Editing a minibinder against a Bacillales MpsC domain

The starting design was an 86-residue helical minibinder that rested its second and third helices against the target, a Na+-translocating membrane potential-generating system MpsC domain-containing protein from Bacillales. All structures and outcomes here were computed, and none was checked by experiment.

Target sequence: MTEEAEKQPRSVQSFFANDRTLVVFREGILVTIEKELIRTGFEEHLKITKRHLEKKLLHAAGFEEILKRGVEDIFVDWDFQRDKSYIIFTLKP

Starting design: MKKYSESDYRRLSKAFAKLEERFLALSGNDEVFRRAFRSLEDYALRYFLENNDDDDEFSDEEVDAIVHALLQMFQILIDVLRLMSQ

A model of the two together, with the target as the first chain:
């Protein structure tokens, strides 16, 4: 595992926006190769790939057990220019 | 086709085990967290191995990208666990 991978993300913050919504905010999420892909014009491909992969991993991680609630949906989005991301968990009633 | 080498399996599994060991220590060996790690690792191994359409082994860059994705998931797990503990 590279040093770069071990340093990231720079920060993670989680909070409930309401009784059905868990927000996870991330900063410092891009490694060097990803920054290069964005710089060289592959930003859209990277976003599609990361969204697909991370959504699958988040579902597989079993957050329902930690939250003690069902998870109805997970949405992931990025602001690559600011090296930021947020995740929205929509919880079951 | 969805074929993968034994070498790729060993490389990914070893890297994931190191990450798991590190993050389990940080979590205080919480059993709920252990199960989440196990589930995530199992899925990640299957996902990456099955989505490698190339007959060649994973490059070092590909392994690093996979490990990075898993690291970010583990950090989210830790932060949410801390939130739930408050």
């Amino acid at each position: 595992m590279t040093e770069e991978a071990e340093k990231q993300p720079r920060s993670v913050q989680s909070f409930f926006a309401n009784d059905r919504t868990l927000v996870v905010f991330r900063e410092g999420i891009l490694v060097t190769i990803e920054k290069e892909l964005i710089r060289t014009g592959f930003e859209e491909h990277l976003k599609i790939t990361k969204r697909h992969l991370e959504k699958k991993l988040l579902h597989a991680a079993g957050f329902e057990e930690i939250l003690k609630r069902g998870v109805e949906d997970i949405f992931v989005d990025w602001d690559f220019q600011r090296d930021k991301s947020y995740i929205i968990f929509t919880l079951k009633p | 086709m969805k074929k993968y080498s034994e070498s790729d399996y060993r490389r990914l599994s070893k890297a994931f085990a190191k990450l798991e060991e590190r993050f389990l220590a940080l979590s205080g060996n919480d059993e709920v967290f252990r199960r989440a790690f196990r589930s995530l690792e199992d899925y990640a191994l299957r996902y990456f191995l099955e989505n490698n359409d190339d007959d060649d082994e994973f490059s070092d860059e590909e392994v690093d990208a996979i490990v990075h994705a898993l690291l970010q998931m583990f950090q989210i797990l830790i932060d949410v666990l801390r939130l739930m503990s408050q």

The binder's second helix lay along the target's helical stretch from Leu53 to Ile66. Its third helix ran from the target's N-terminal segment to a largely hydrophobic patch of strand and helix residues, including Phe16, Leu22, Val24 and Phe63. Each mutant was made from the current lead, initially this design, and compared with it. Edits always refer to binder residues.

Gln75→Ala left the ranking about the same. Both side chains touched target Pro9 from the third helix, suggesting that the glutamine's amide added little. A few contacts shifted elsewhere, and the edit was not kept.

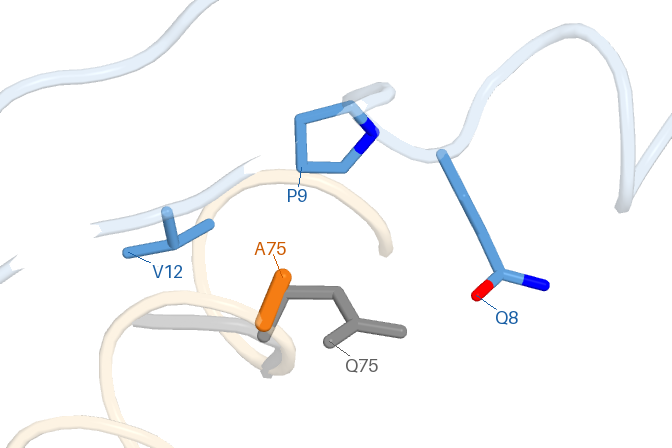
Gln75→Ala near target Gln8, Pro9 and Val12, with the old side chain gray, the new one orange and target residues blue. Throughout, dashed lines are the polar contacts of just the one model drawn; the text counts only contacts that most of the models share.

Met73→Leu also had a neutral predicted effect and was set aside. Leucine, in the third helix, retained the methionine's hydrophobic contacts with target Leu57 and Leu58 but no longer reached Glu54.

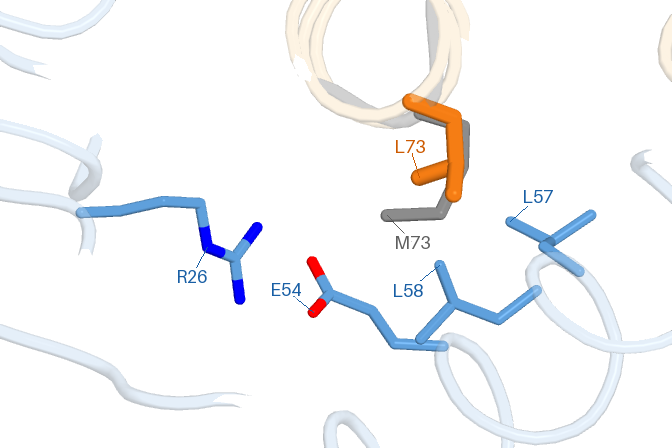
Met73→Leu beside target Glu54, Leu57 and Leu58.

Leu40→Asn ranked lower. The leucine had sat in the second helix against target Leu57 and Ala61, and the mutant could not be placed reliably on the target. A polar amide probably fitted poorly against those nonpolar side chains.

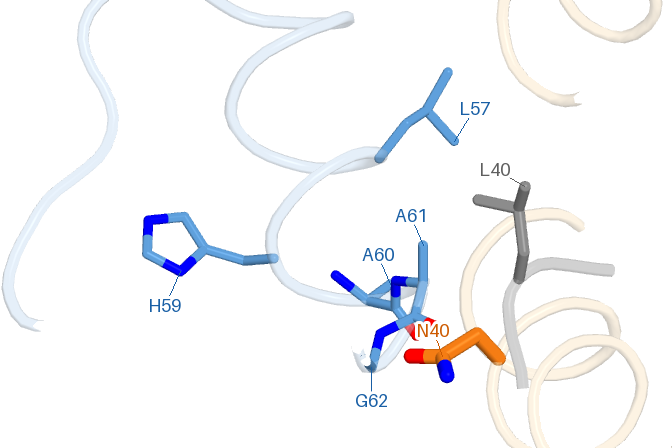
Leu40→Asn laid onto the earlier design's pose, near target Leu57, Ala60 and Ala61.

The predicted effect of Leu40→Trp was negative, again without a dependable binding pose. Tryptophan is largely hydrophobic, but its double ring may have been too big for the space beside target Leu57 and Ala61. Leucine stayed.

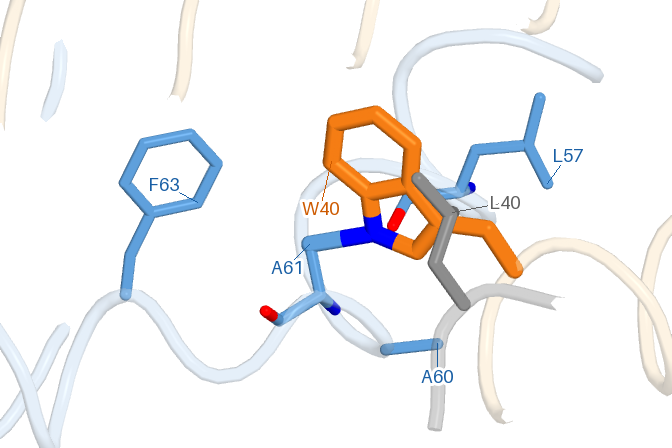
Leu40→Trp with target Leu57, Ala60, Ala61 and Phe63.

Asp79→Thr ranked level with the current lead and was not adopted. Aspartate, in the third helix, had hydrogen-bonded to both the side chain and backbone of target Ser14. Threonine retained a backbone hydrogen bond there and still touched Val12 and Gln13, so the negative charge seemed dispensable.

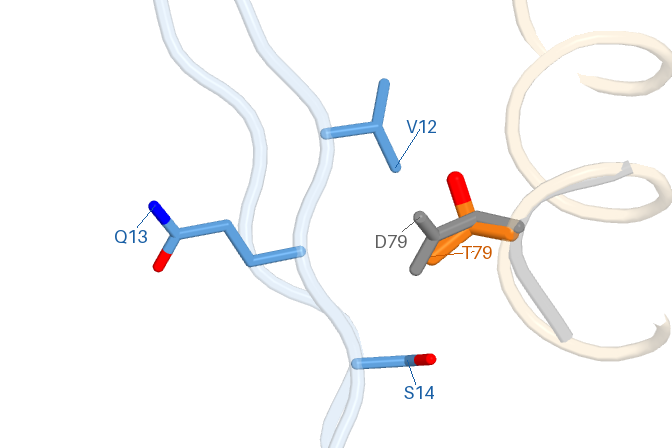
Asp79→Thr alongside target Val12, Gln13 and Ser14.

Tyr43→Trp made no appreciable difference to the ranking. The larger ring on the second helix preserved contacts with target Lys56, Leu57 and Ala60 and added Leu53. Binder Phe48 lost its own contact with Leu53, perhaps offsetting the gain, and tyrosine remained.

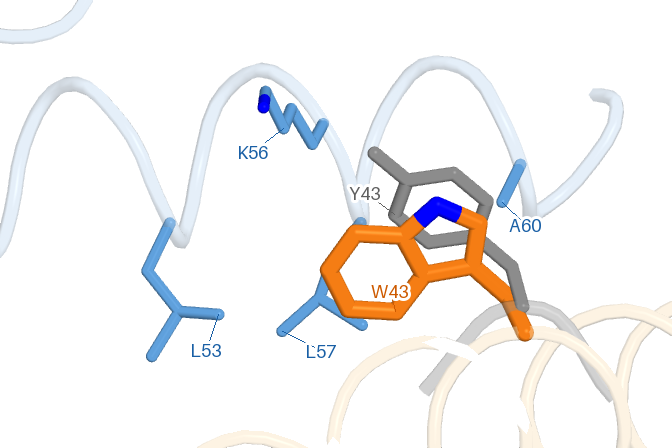
Tyr43→Trp against target Leu53, Lys56, Leu57 and Ala60.

Arg35→His + Val80→Tyr ranked far lower, and no trustworthy pose emerged. Arginine, in the second helix, had formed a salt bridge with target Glu65, while valine, in the third, nestled against Leu22 and Phe63. A shorter, mostly neutral histidine could have broken the ion pair, and tyrosine could have crowded the patch, but their effects could not be separated.

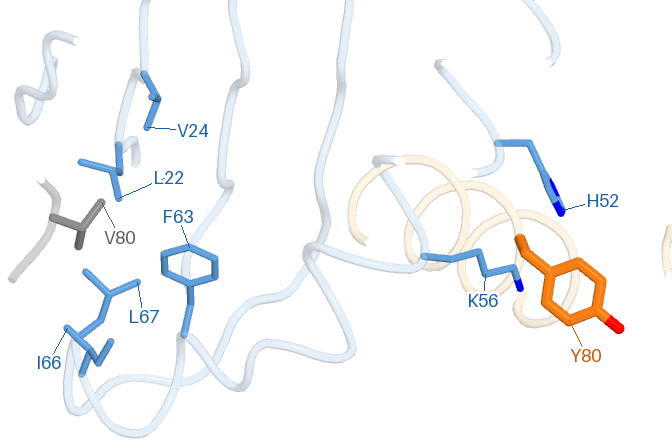
Val80→Tyr laid onto the earlier design's pose, near target Leu22, Val24, Phe63 and Leu67.

Ile76→Glu had a strongly negative predicted effect and left the binder's placement uncertain. From the third helix, isoleucine had contacted target Val24, Arg26 and Phe63. Although glutamate can pair with arginine, burying its charge beside valine and phenylalanine was probably too costly.

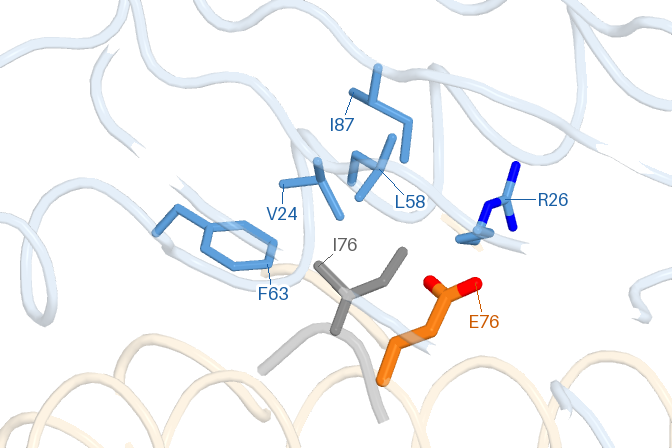
Ile76→Glu laid onto the earlier design's pose, among target Val24, Arg26, Leu58 and Phe63.

Ala36→Ser ranked higher and became the current lead. Alanine, in the second helix, had only grazed target Ala61 and Ile66, whereas serine hydrogen-bonded to the backbone of Ala61. The hydroxyl likely helped by adding a polar link with very little extra bulk.

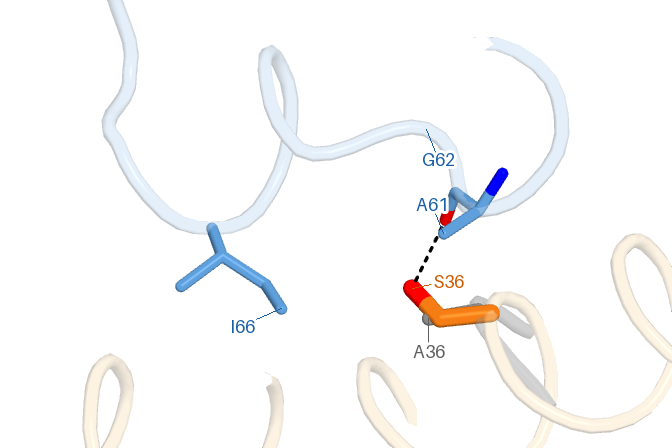
Ala36→Ser next to target Ala61, Gly62 and Ile66.

For Leu40→Val + Met73→Ile, the predicted effect was positive, and both edits were carried forward. Valine held on to target Ala61 but gave up Leu57, while isoleucine matched methionine's contacts with Glu54, Leu57 and Leu58. Elsewhere, binder Ile76 reached target Ile87, and binder Lys18 met target Met1. The compact, branched side chains may have let the helices settle more snugly, though neither edit could be credited alone.

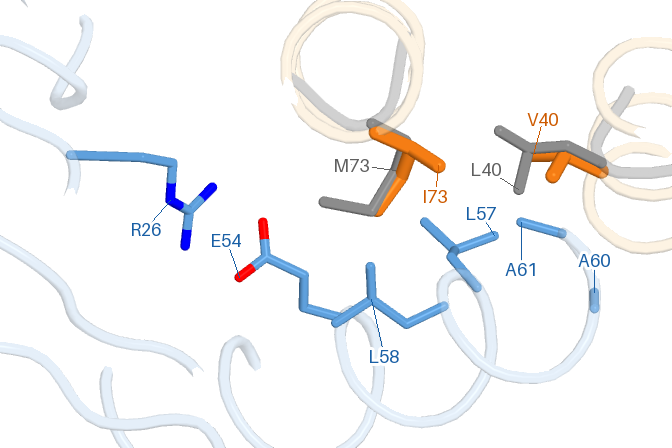
Leu40→Val + Met73→Ile with target Glu54, Leu57, Leu58 and Ala61.

His68→Tyr ranked about level, so histidine was retained. In the current lead, this third-helix residue touched target Ala5 and Val31 and hydrogen-bonded to the Lys7 backbone. Tyrosine contacted Lys7, Gln8, Ile29 and Val31 and bonded instead to the backbones of Gly28 and Ile29. Binder Leu71 lost target Glu6 and Lys7, so the new interactions may simply have replaced old ones.

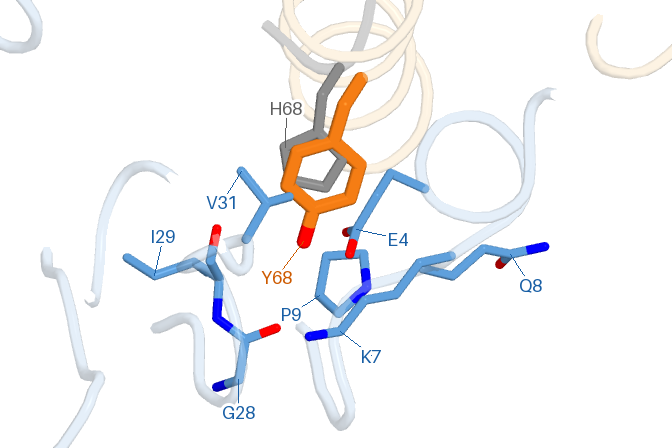
His68→Tyr among target Lys7, Gln8, Gly28, Ile29 and Val31.

With Ala15→Met + Arg35→Tyr, the predicted effect was strongly negative. Methionine, in the first helix, packed against target Met1, which alanine had only brushed. Tyrosine found no stable partner, and the salt bridge to target Glu65 disappeared, as did binder Val32's contact with that residue. Both pairs that removed Arg35 had thus fallen sharply, which pointed to the salt bridge without isolating it.

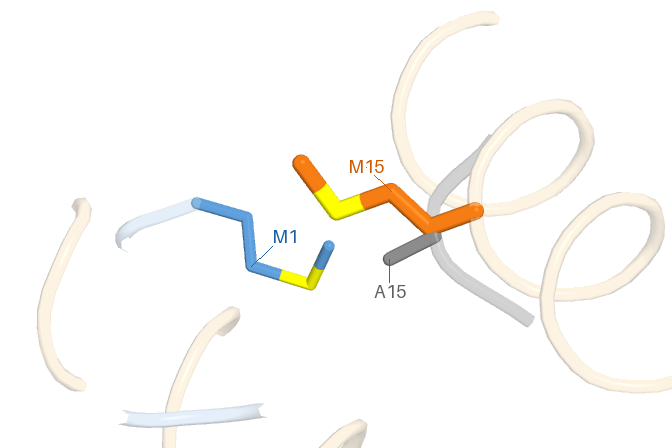
Ala15→Met beside target Met1.

Glu61→Asn + Ala69→Ile, both in the third helix, produced no real change in rank and were dropped. Asparagine loosened the glutamate's contact with target Ile33, while isoleucine made firmer contact with target Leu53 than alanine had. Small gains and losses may have cancelled.

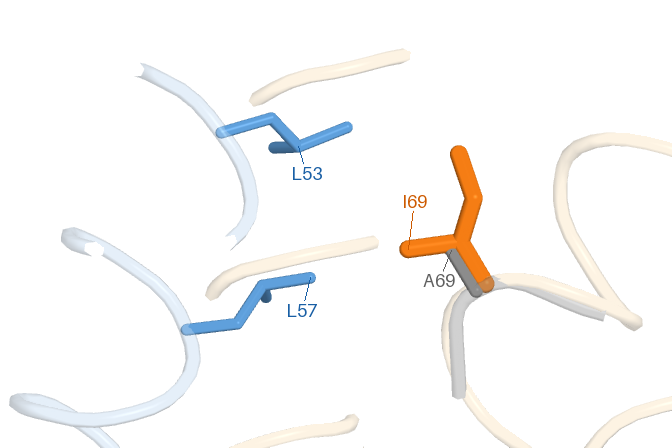
Ala69→Ile facing target Leu53 and Leu57.

The predicted effect of Ser39→Met was neutral, and serine stayed. Its hydrogen bond from the second helix to the backbone of target Ala60 gave way to glancing contacts with Ala60, Ala61 and Gly62. That bond appeared nonessential, although binder Val40 and Ile76 may have compensated by reaching target Leu57 and Leu58, respectively.

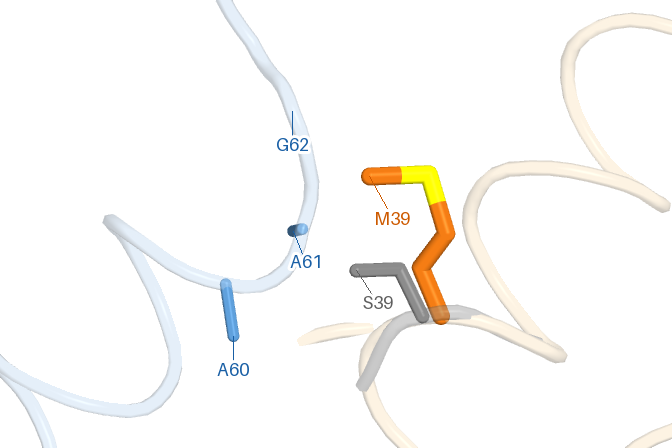
Ser39→Met near target Ala60, Ala61 and Gly62.

His68→Phe ranked neither higher nor lower and was not kept. Phenylalanine could not reproduce the hydrogen bond to the target Lys7 backbone, but it lay against Gln8, Pro9, Ile29 and Val31. With three aromatic residues faring alike, this site seemed to accept a ring without requiring any particular hydrogen bond.

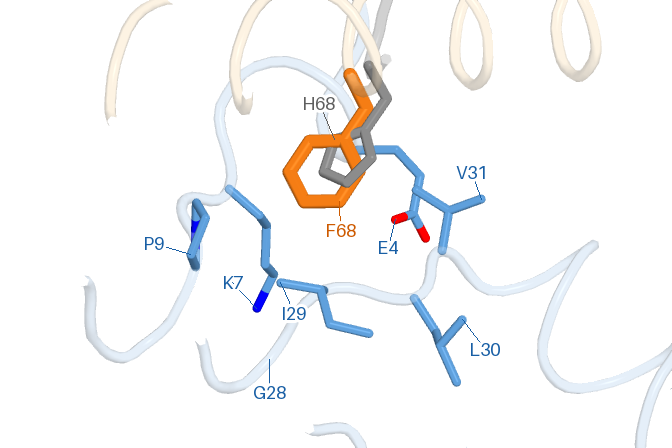
His68→Phe with target Lys7, Pro9, Ile29 and Val31.

Val40→Ala ranked lower, leaving valine in place. Alanine still touched target Ala61, and the only contact lost was between binder Ile73 and target Glu54, so the contacts explained little. A lone methyl group may have underfilled the space. Together with the asparagine and tryptophan results, this suggested a preference for a medium-sized hydrophobic side chain.

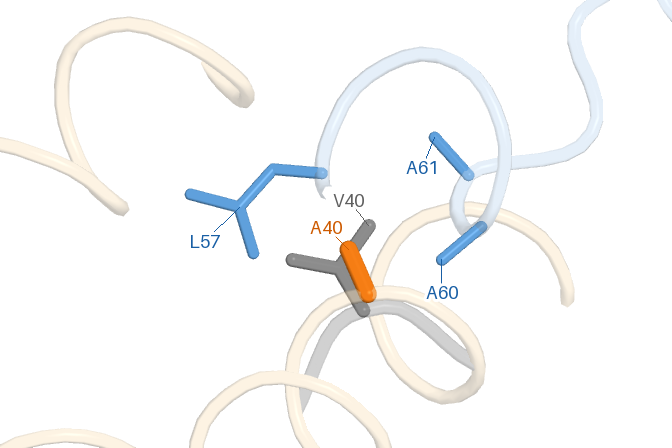
Val40→Ala beside target Leu57, Ala60 and Ala61.

Leu81→Tyr had a positive predicted effect and gave a new lead. Both residues contacted target Ile66 from near the end of the third helix, and binder Leu77 now reached it too. The broad ring may have covered this hydrophobic side chain better. That reading is tentative, since the binder also lost contacts with target Met1 and Ile87.

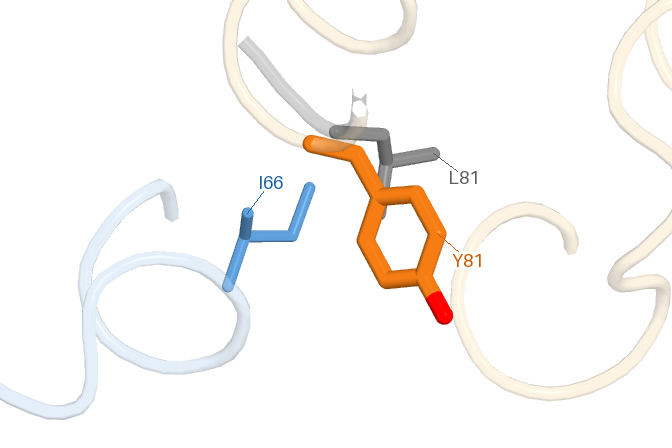
Leu81→Tyr against target Ile66.

Met84→Leu left the rank essentially unchanged and was not adopted. At the end of the third helix, leucine met the same target residues, Phe16 and Leu67, although binder Val80 lost touch with Leu67. Either hydrophobic side chain appeared to serve.

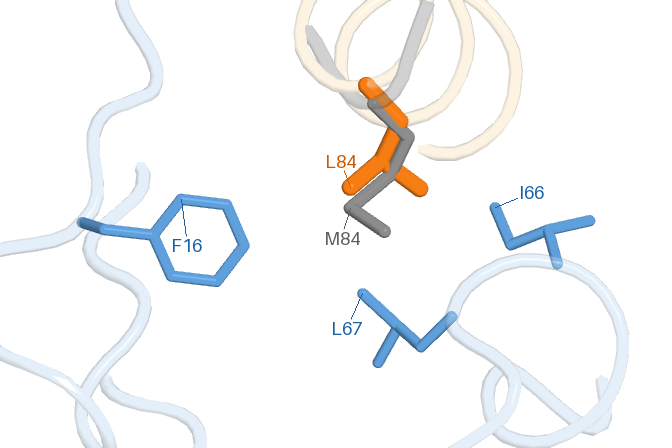
Met84→Leu near target Phe16, Ile66 and Leu67.

The best design overall carried Ala36→Ser + Leu40→Val + Met73→Ile + Leu81→Tyr. It ranked far higher than the starting design, and its interface was predicted with confidence.

Final design: MKKYSESDYRRLSKAFAKLEERFLALSGNDEVFRRSFRSVEDYALRYFLENNDDDDEFSDEEVDAIVHALLQIFQILIDVYRLMSQ

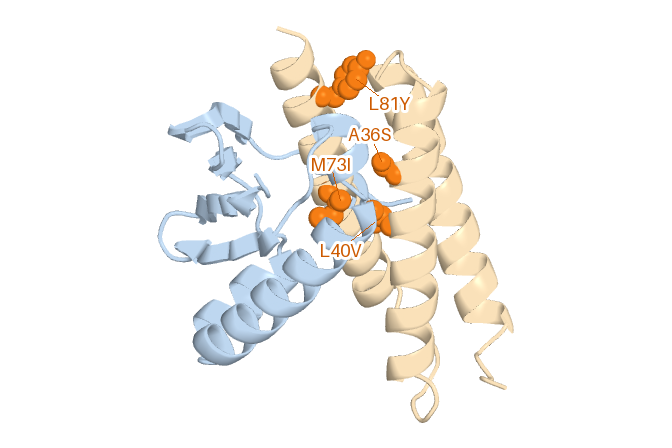
The final complex, with the target pale blue, the binder pale orange and side chains that differ from the start shown as orange spheres.

Against this target, the predictions favored a hydrophobic core of closely fitted side chains. On the binder's third helix, Ile73 covered target Leu57 and Leu58, while Ile76, Leu77 and Val80 gathered around target Phe63. Binder Tyr81 covered target Ile66, and binder Leu83 and Met84 extended the core to target Phe16. On the second helix, position 40 suited a medium-sized aliphatic residue facing target Ala61, and position 43 accepted tyrosine or tryptophan. Among polar contacts, the predictions favored a small hydrogen-bond donor at binder position 36 for the target Ala61 backbone and, less certainly, arginine at 35 opposite target Glu65.

Binder positions 39, 68, 75 and 79 tolerated the replacements tried, and extra contacts alone did not ensure a higher rank. The changes the predictions argued against were a negative charge at 76, a polar, very large or very small residue at 40 and, on the evidence of paired edits only, losing Arg35 or placing a bulky ring at 80.